A binder for this site on the bacterial DUF5615 domain-containing protein faces a mixed surface, where aromatic and aliphatic side chains lie among lysines and acidic residues. Covering the nonpolar groups is generally favorable, but taking water away from the charges beside them has a cost unless the binder supplies new partners.

The target sequence is: MKYLANENVPFSSITYLKSKAYDIKAIGVDDPSITDEQVMQIAIDENRTIITYDSDYGELIFKHGYKPQAGVIFIRTQPTEPLETAKILEELLTKKAISFEHNLTVIDSNTIRQKNN

The starting binder is this nanobody: QVQLQESGGGLVQAGGSLRLSCTTSGFTESILALSWFRQAPGEEREFVGAINWRIGRADYADSVKGRFTISRDNAKNTFYLQMNSLKTEDTAVYYCAALVRVSRSRGNSALYWGQGTQVTVSS

Computed backbone of the complex, before any changes:
């Protein structure tokens, strides 16, 4: 599975995931001109699941009609530890009933919710 | 291509200290972060800590917080892992790694590894 993280994901989580052989790209602070629409288009073009702390991706799907086939993981909490994002992804992958494809997956502190797009 | 060389490993008694070095060369201006990992026999490689190359902020795994410190010396293209209050469970091969931006496409980066240095903590 392929992933795309936006700039709010700490580099420590990106490094950790790459060390576990995950195929992940990260849009960092070194590309500050990139828009959420451009990130969405990269994810669609490259078949990547988006990982983000930014609520705007739900709006891109449901109000602006984007259809990210590999889905979006939206984490509604703020990162408190450098590996938190990586730990969340690894925990989600232990859940056999969860598929990211064609879904907005919303992570709260106590819940995982999915909305099909 | 970025190249990494670890040094400073060895045998140390529990409770002791050891300092590892990682010297970087190659396309170092493209480095986003430098990290330390470790691997004990029969275990998967474990994250120890990382430093953001640009801002110098370091982050640590819970298992080493308060005992290990990452620092860098920009003048020597070197970063360090200071290990204090060592425990026998810290015995591992320690690897430095660089997360490097690849400029050919947005968000593309690669992780480069050193060869590793053995740390053995005896009781």
């Amino acid at each position: 599975m392929k992933y795309l993280a936006n700039e709010n994901v700490p580099f420590s989580s990106i490094t950790y995931l790459k060390s576990k052989a995950y195929d992940i790209k990260a849009i960092g602070v070194d590309d500050p001109s990139i828009t959420d629409e451009q990130v969405m288009q990269i994810a669609i073009d490259e078949n990547r699941t988006i990982i983000t702390y930014d609520s705007d991706y739900g709006e891109l799907i449901f109000k602006h009609g984007y259809k990210p086939q590999a889905g979006v993981i939206f984490i509604r909490t703020q990162p408190t530890e450098p590996l938190e994002t990586a730990k969340i992804l690894e925990e989600l992958l232990t859940k056999k009933a969860i598929s990211f494809e064609h879904n907005l997956t919303v992570i709260d502190s106590n819940t995982i919710r999915q909305k099909n797009n | 291509q970025v190249q990494l060389q670890e040094s400073g490993g060895g045998l140390v008694q529990a409770g002791g200290s050891l300092r590892l070095s990682c010297t970087t060369s190659g396309f170092t201006e493209s480095i986003l972060a430098l990290s330390w990992f470790r691997q004990a026999p029969g275990e998967e490689r474990e994250f120890v800590g990382a430093i953001n190359w640009r801002i110098g902020r370091a982050d640590y795994a819970d298992s080493v917080k308060g005992r290990f410190t990452i620092s860098r010396d920009n003048a020597k293209n070197t970063f360090y892992l200071q290990m204090n209050s060592l425990k026998t469970e810290d015995t591992a091969v320690y690897y430095c790694a660089a997360l490097v931006r690849v400029s050919r496409s947005r968000g593309n980066s690669a992780l480069y590894w050193g060869q590793g240095t053995q740390v053995t903590v005896s009781s």

Every structure and binding effect described here is predicted by computation, not measured. Residues are numbered sequentially along each chain, without an antibody numbering scheme. Each trial makes its swaps in the template, the best binder so far, and is compared with it.

## Trial 1: R106→A

How does the R106→A variant bind compared with the template? It is predicted to bind about as well. In the binder's CDR3 loop, R106 lies against target I34 and I42, whereas alanine only grazes those two and target K25 and I27. The long side chain's packing seems to add little here. The starting design remains the template.

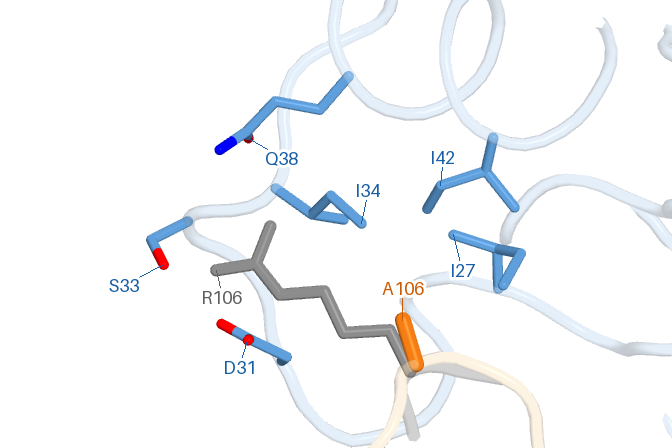
R106→A near target I27, I34 and I42, with the old side chain gray, the new one orange and target residues blue. These views use one predicted model apiece and draw its polar contacts as dashes; some don't hold up in repeat predictions, and the text doesn't count them.

## Trial 2: L32→Y/I55→S

What does L32→Y/I55→S do to binding? It strengthens predicted binding. In CDR1, leucine rests on target F11, while tyrosine rests on target V29. Position 55, in CDR2, has no lasting contact either way. Binder A50 and D59 now meet F11, and D59 also meets target S12, while binder L99 leaves F11 and binder R101 stops packing against target D30. The new fit around F11 may explain the gain, though neither swap can be credited alone. Both enter the template.

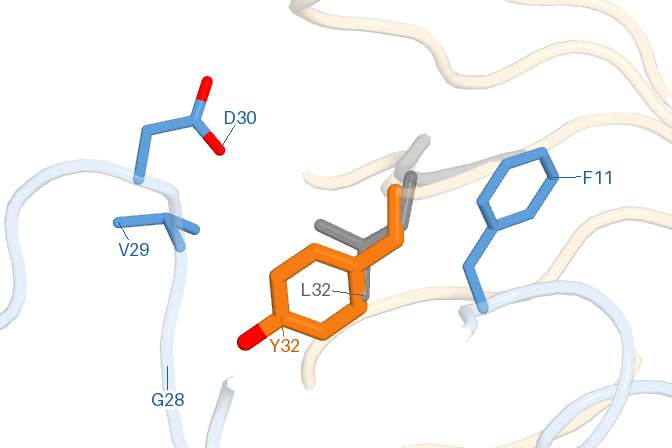
L32→Y with target F11, G28, V29 and D30.

## Trial 3: R57→Y/S105→R

Suppose R57→Y/S105→R were present: would this be a poorer binder? Yes, a far poorer one in the prediction. CDR2 position 57 loses its light touch on target F11. In CDR3, serine's hydrogen bond to target K25 gives way to glancing arginine contacts with target I27, I34 and I42. Binder N108 picks up a bond to K25, but binder A50 and D59 leave F11, and D59 leaves target S12. Those losses plausibly contribute, and the pair is dropped.

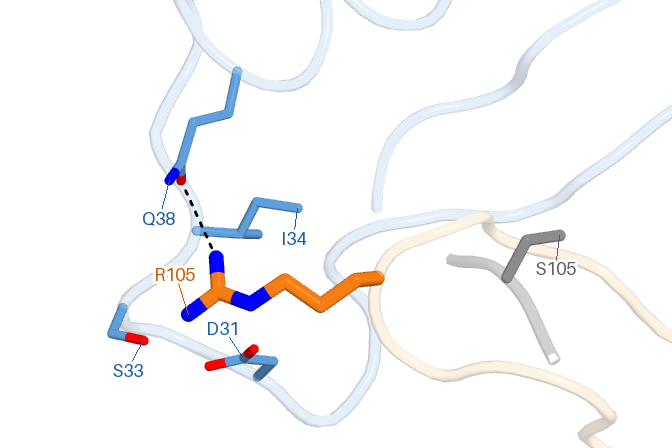
S105→R near target D31, S33, I34 and Q38, with the old binder laid onto the new pose.

## Trial 4: A110→W

Where does A110→W belong: stronger binder, weaker binder or no change? Weaker binder, as modelled. Neither side chain at this CDR3 position keeps contact with the target, so the effect is probably indirect. Binder S105 loses its hydrogen bond to target K25, and binder R106 lifts off target I34 and I42. New hydrogen bonds, from binder R104 to the target D30 backbone and binder N108 to K25, apparently fail to compensate. Alanine stays.

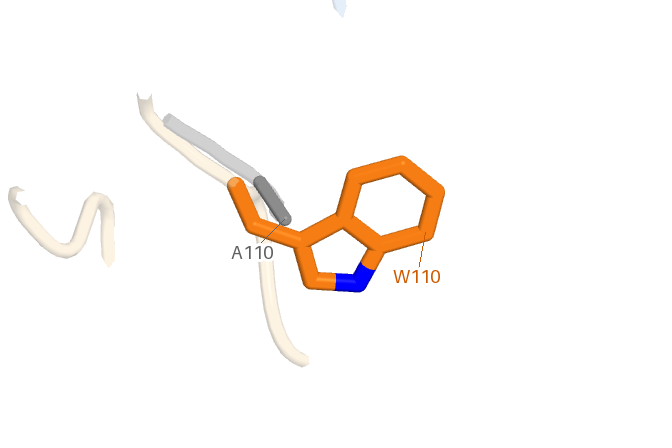
A110→W, with no target residue close enough to be drawn.

## Trial 5: S109→V

Does S109→V give better affinity than the template has? Yes, better predicted affinity. This CDR3 residue keeps its backbone hydrogen bond to target K18, and valine adds packing against the same lysine, although binder L111 loses contact with target T15. Lysine carries its charge at the end of a hydrocarbon stem, which likely suits a compact nonpolar neighbor. The swap is carried forward.

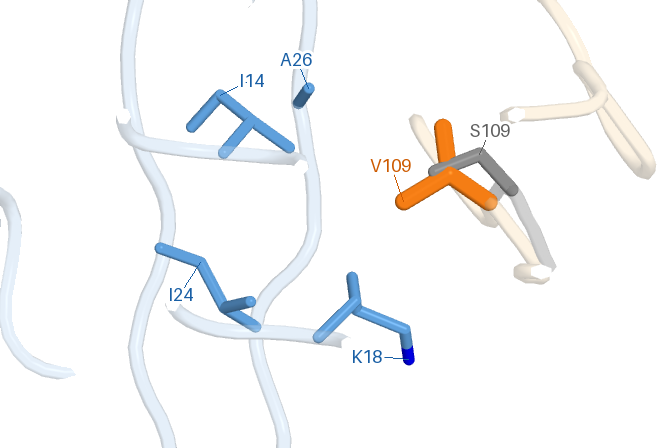
S109→V with target I14, K18, I24 and A26.

## Trial 6: D59→Y/N108→E

Briefly: D59→Y/N108→E and binding? The pair is predicted to impair it. In CDR2, D59 touches target F11, S12 and P82 and hydrogen-bonds to S12, while tyrosine retains only P82. In CDR3, glutamate still leans on target K25 but lacks asparagine's hydrogen bond. Binder Y32 also leaves target V29, and binder L99 replaces A50 on F11. The missing hydrogen bonds may matter, but the two swaps cannot be separated. Neither is kept.

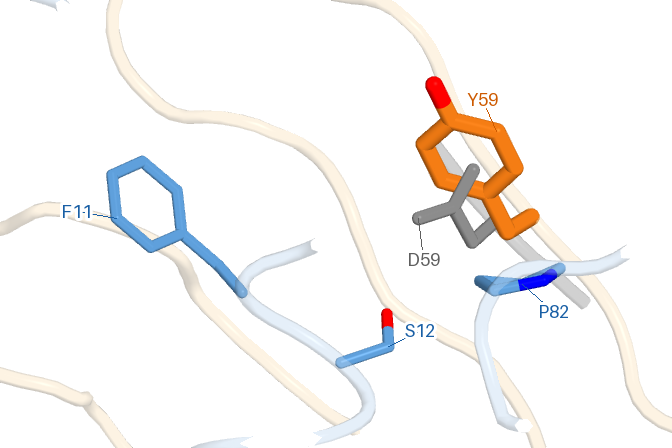
D59→Y with target F11, S12 and P82.

## Trial 7: Y32→I/R106→G

How does the Y32→I/R106→G variant compare with the template? Its computed binding is much the same. Isoleucine keeps tyrosine's contact with target V29 but not the one it makes with target F11 in this template. Glycine gives up arginine's packing on target I42 and salt bridge to target E46, and bonds through its backbone to target K25. Binder R54 gains a salt bridge to target D30, so gains may offset losses. The template is unchanged.

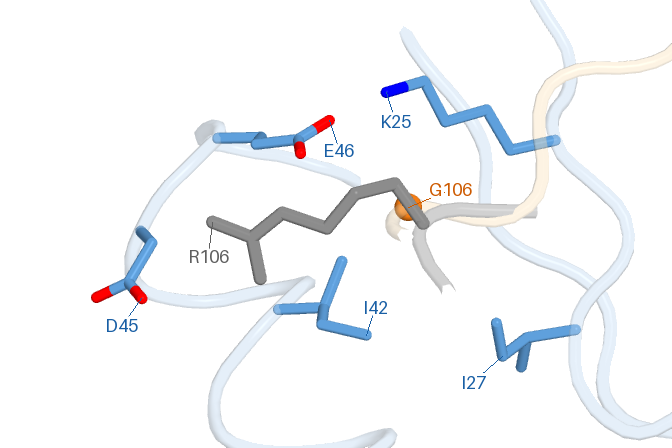
R106→G near target K25, I27, I42 and E46.

## Trial 8: R54→F/G107→E

What does R54→F/G107→E do to binding? It greatly weakens modelled binding. CDR2 position 54 only brushes target D30 with either side chain. In CDR3, glutamate preserves glycine's backbone-to-backbone hydrogen bond with target A26 and adds contact with target I42. However, the binder shifts: its A50 and N52 leave target F11 as its L99 arrives, and its Y32 moves from target V29 to D30. Making room for a side chain at 107 may cause this, though the pair does not isolate it. Both swaps are discarded.

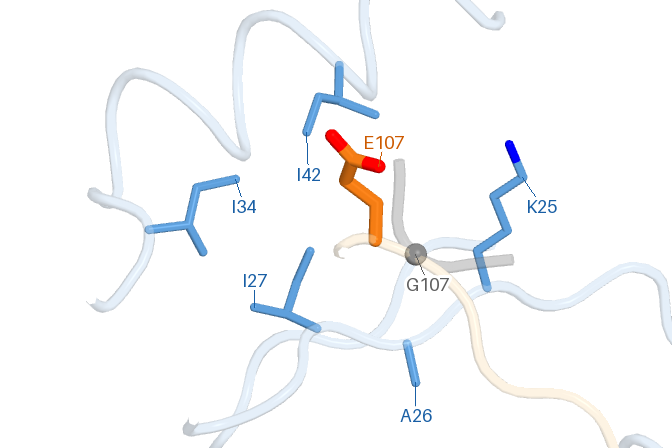
G107→E with target K25, A26, I27, I34 and I42.

## Trial 9: A110→S

Suppose A110→S were present: would binding suffer? No, it is expected to be about as good as before. Alanine and serine both just skim target K18. Unlike tryptophan, serine is close to alanine in size, which may be why CDR3 tolerates it. The template keeps alanine.

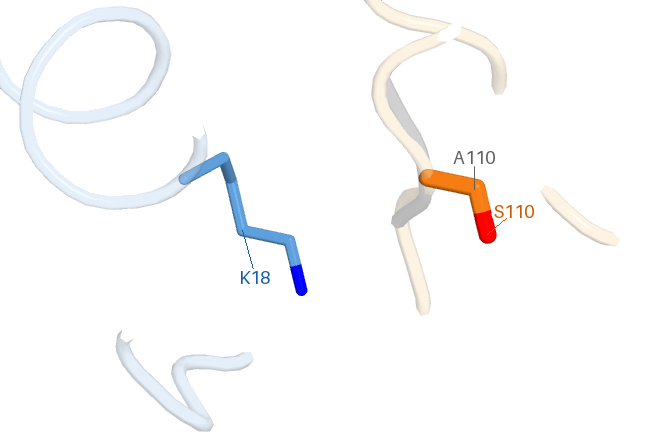
A110→S beside target K18.

## Trial 10: N52→Y/N108→W

Is N52→Y/N108→W a case of stronger binding, weaker binding or no change? Much weaker binding, by prediction. In the template, N52 in CDR2 sits against target F11, and N108 in CDR3 both touches and hydrogen-bonds to target K25. The variant yields no reliable bound structure, so its contacts cannot be read. Two large rings may crowd the interface, but either could be responsible. The template stands.

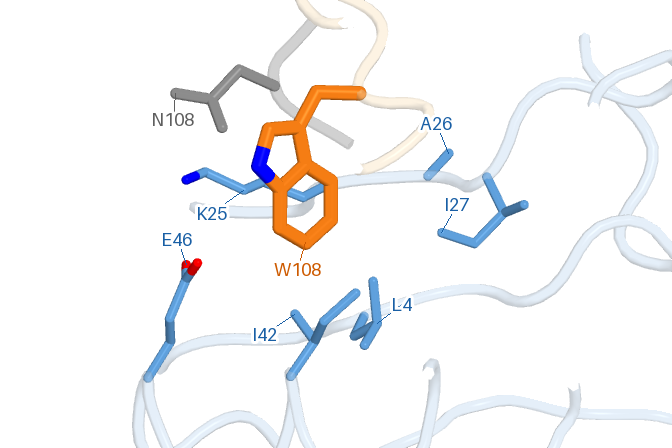
N108→W near target K25, A26, I27 and I42.

## Trial 11: G107→Y

Does G107→Y improve on the template's affinity? No, predicted affinity is poorer. Tyrosine keeps the backbone bond with target A26, lies against target K25, I27 and I42, and hydrogen-bonds to target E46. Binder Y32 and R101 also gain polar contacts with target D31. Yet Y32 leaves target V29, and binder D59 stops packing on target F11 and S12. As with glutamate, a side chain here seems to add local contacts at the expense of the wider fit. Glycine stays.

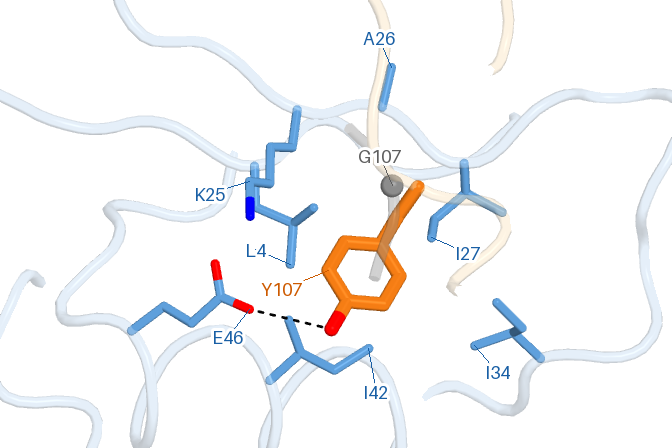
G107→Y with target K25, A26, I27, I42 and E46.

## Trial 12: R54→N

In short, how does R54→N affect binding? It has no notable predicted effect. Both residues make only faint contact with target D30, which suggests that this template depends little on the positive charge at this CDR2 position. The swap is not adopted.

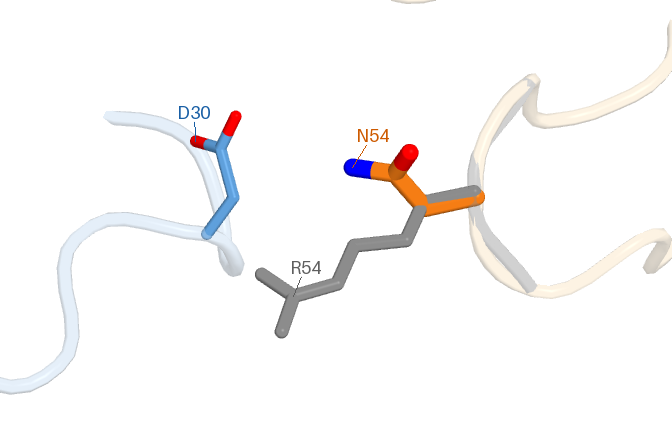
R54→N beside target D30.

## Trial 13: Y32→I/V109→D

How does the Y32→I/V109→D variant bind relative to the template? It is modelled to bind more weakly. Isoleucine loses target F11 and scarcely reaches target V29. Aspartate trades valine's packing and backbone bond to target K18 for a salt bridge with it, contact with target K25 and a hydrogen bond to the target A26 backbone. Binder D59 loses packing on target F11 and S12, and binder L99 on target I14. Stripping water from the aspartate may be costly, though Y32→I could also contribute. Neither is kept.

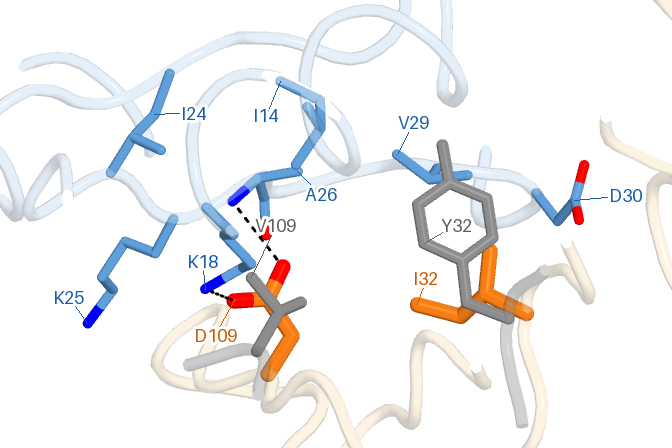
V109→D and Y32→I with target K18, K25, A26 and V29.

## Trial 14: A58→T/R104→K

What does A58→T/R104→K do to binding? It strengthens computed binding. CDR2 position 58 has no stable target contact before or after, and lysine in CDR3 loses arginine's slight touch on target D31, so direct contacts do not explain the result. Elsewhere, binder Y32 leaves target F11 and hydrogen-bonds to the target G28 backbone, binder R54 forms a salt bridge with D31, and binder R106 bonds to the target P32 backbone. The pair may act by repositioning the loops. Both swaps join the template.

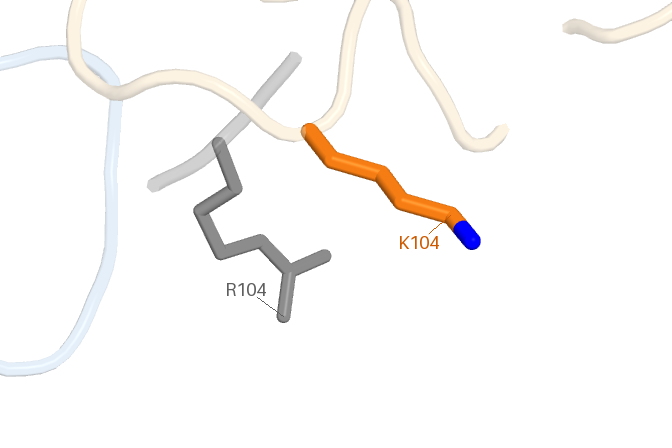
R104→K with the old binder laid onto the new pose and no target residue near enough to be drawn.

## Trial 15: V109→Q

Suppose V109→Q were present: would the binder be poorer? Yes, it is predicted to be poorer. Glutamine keeps the backbone bond to target K18 and contact with target V29, and adds hydrogen bonds to target D30 and the target A26 backbone. It loses valine's packing on K18, however, and binder L99 leaves target I14. Hydrogen bonds that merely replace bonds to water often gain little, so compact nonpolar packing seems more useful here. Valine stays.

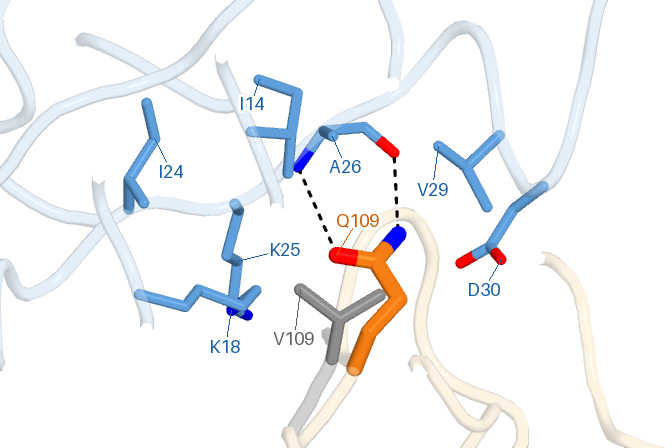
V109→Q with target I14, K18, A26, V29 and D30.

## Trial 16: A50→L

Which describes A50→L: stronger binder, weaker binder or no change? Essentially no change in predicted binding. In CDR2, alanine touches target F11, and leucine extends to target S12 and T15 as well. Binder Y32 and L99 gain contact with F11, while binder R57 loses it and Y32 gives up its bond to target G28. The larger residue appears to redistribute contacts without a net benefit, and it is not carried forward.

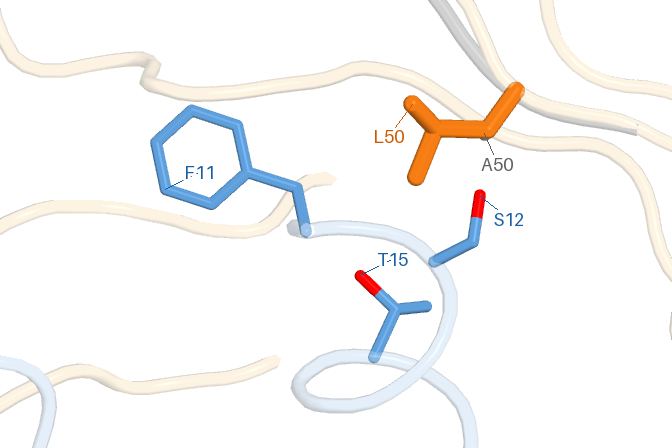
A50→L with target F11, S12 and T15.

## The resulting design

The best design overall comes from trial 14 and carries L32→Y/I55→S/A58→T/R104→K/S109→V. It is predicted to bind far better than the start, and its interface is modelled with confidence.

Its sequence is: QVQLQESGGGLVQAGGSLRLSCTTSGFTESIYALSWFRQAPGEEREFVGAINWRSGRTDYADSVKGRFTISRDNAKNTFYLQMNSLKTEDTAVYYCAALVRVSKSRGNVALYWGQGTQVTVSS

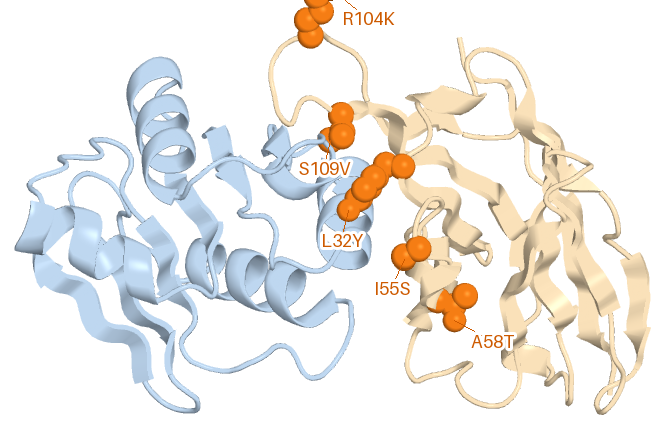
The whole final complex, with the target pale blue, the binder pale orange and side chains that differ from the start as orange spheres.

The predictions favor a binder that surrounds target F11, here using A33, A50, N52, R57 and D59, with the aspartate also hydrogen-bonding to target S12. Binder Y32 offers a ring for target V29 and a hydrogen bond to the target G28 backbone. The framework contributes too: its aromatic F37, F47 and W113 cover target S12, T15, S19 and L83, and its E44 pairs with target K20, although no trial tests these positions.

In CDR3, the predictions favor glycine at 107 for backbone pairing with target A26, a compact nonpolar residue at 109 against target K18 and V29, and a small residue at 110. Modest polar side chains at 105 and 108 appear to suit target K25, though that evidence, like the evidence for binder N52 and D59, comes from paired swaps. Binder positions 50, 54 and 106 each tolerate some change.

The predictions disfavor bulky residues at 107 and 110, large aromatics at 52 and 108 together, and polar or charged replacements for valine at 109. They also argue against adding local contacts when doing so pulls CDR2 away from target F11 and S12.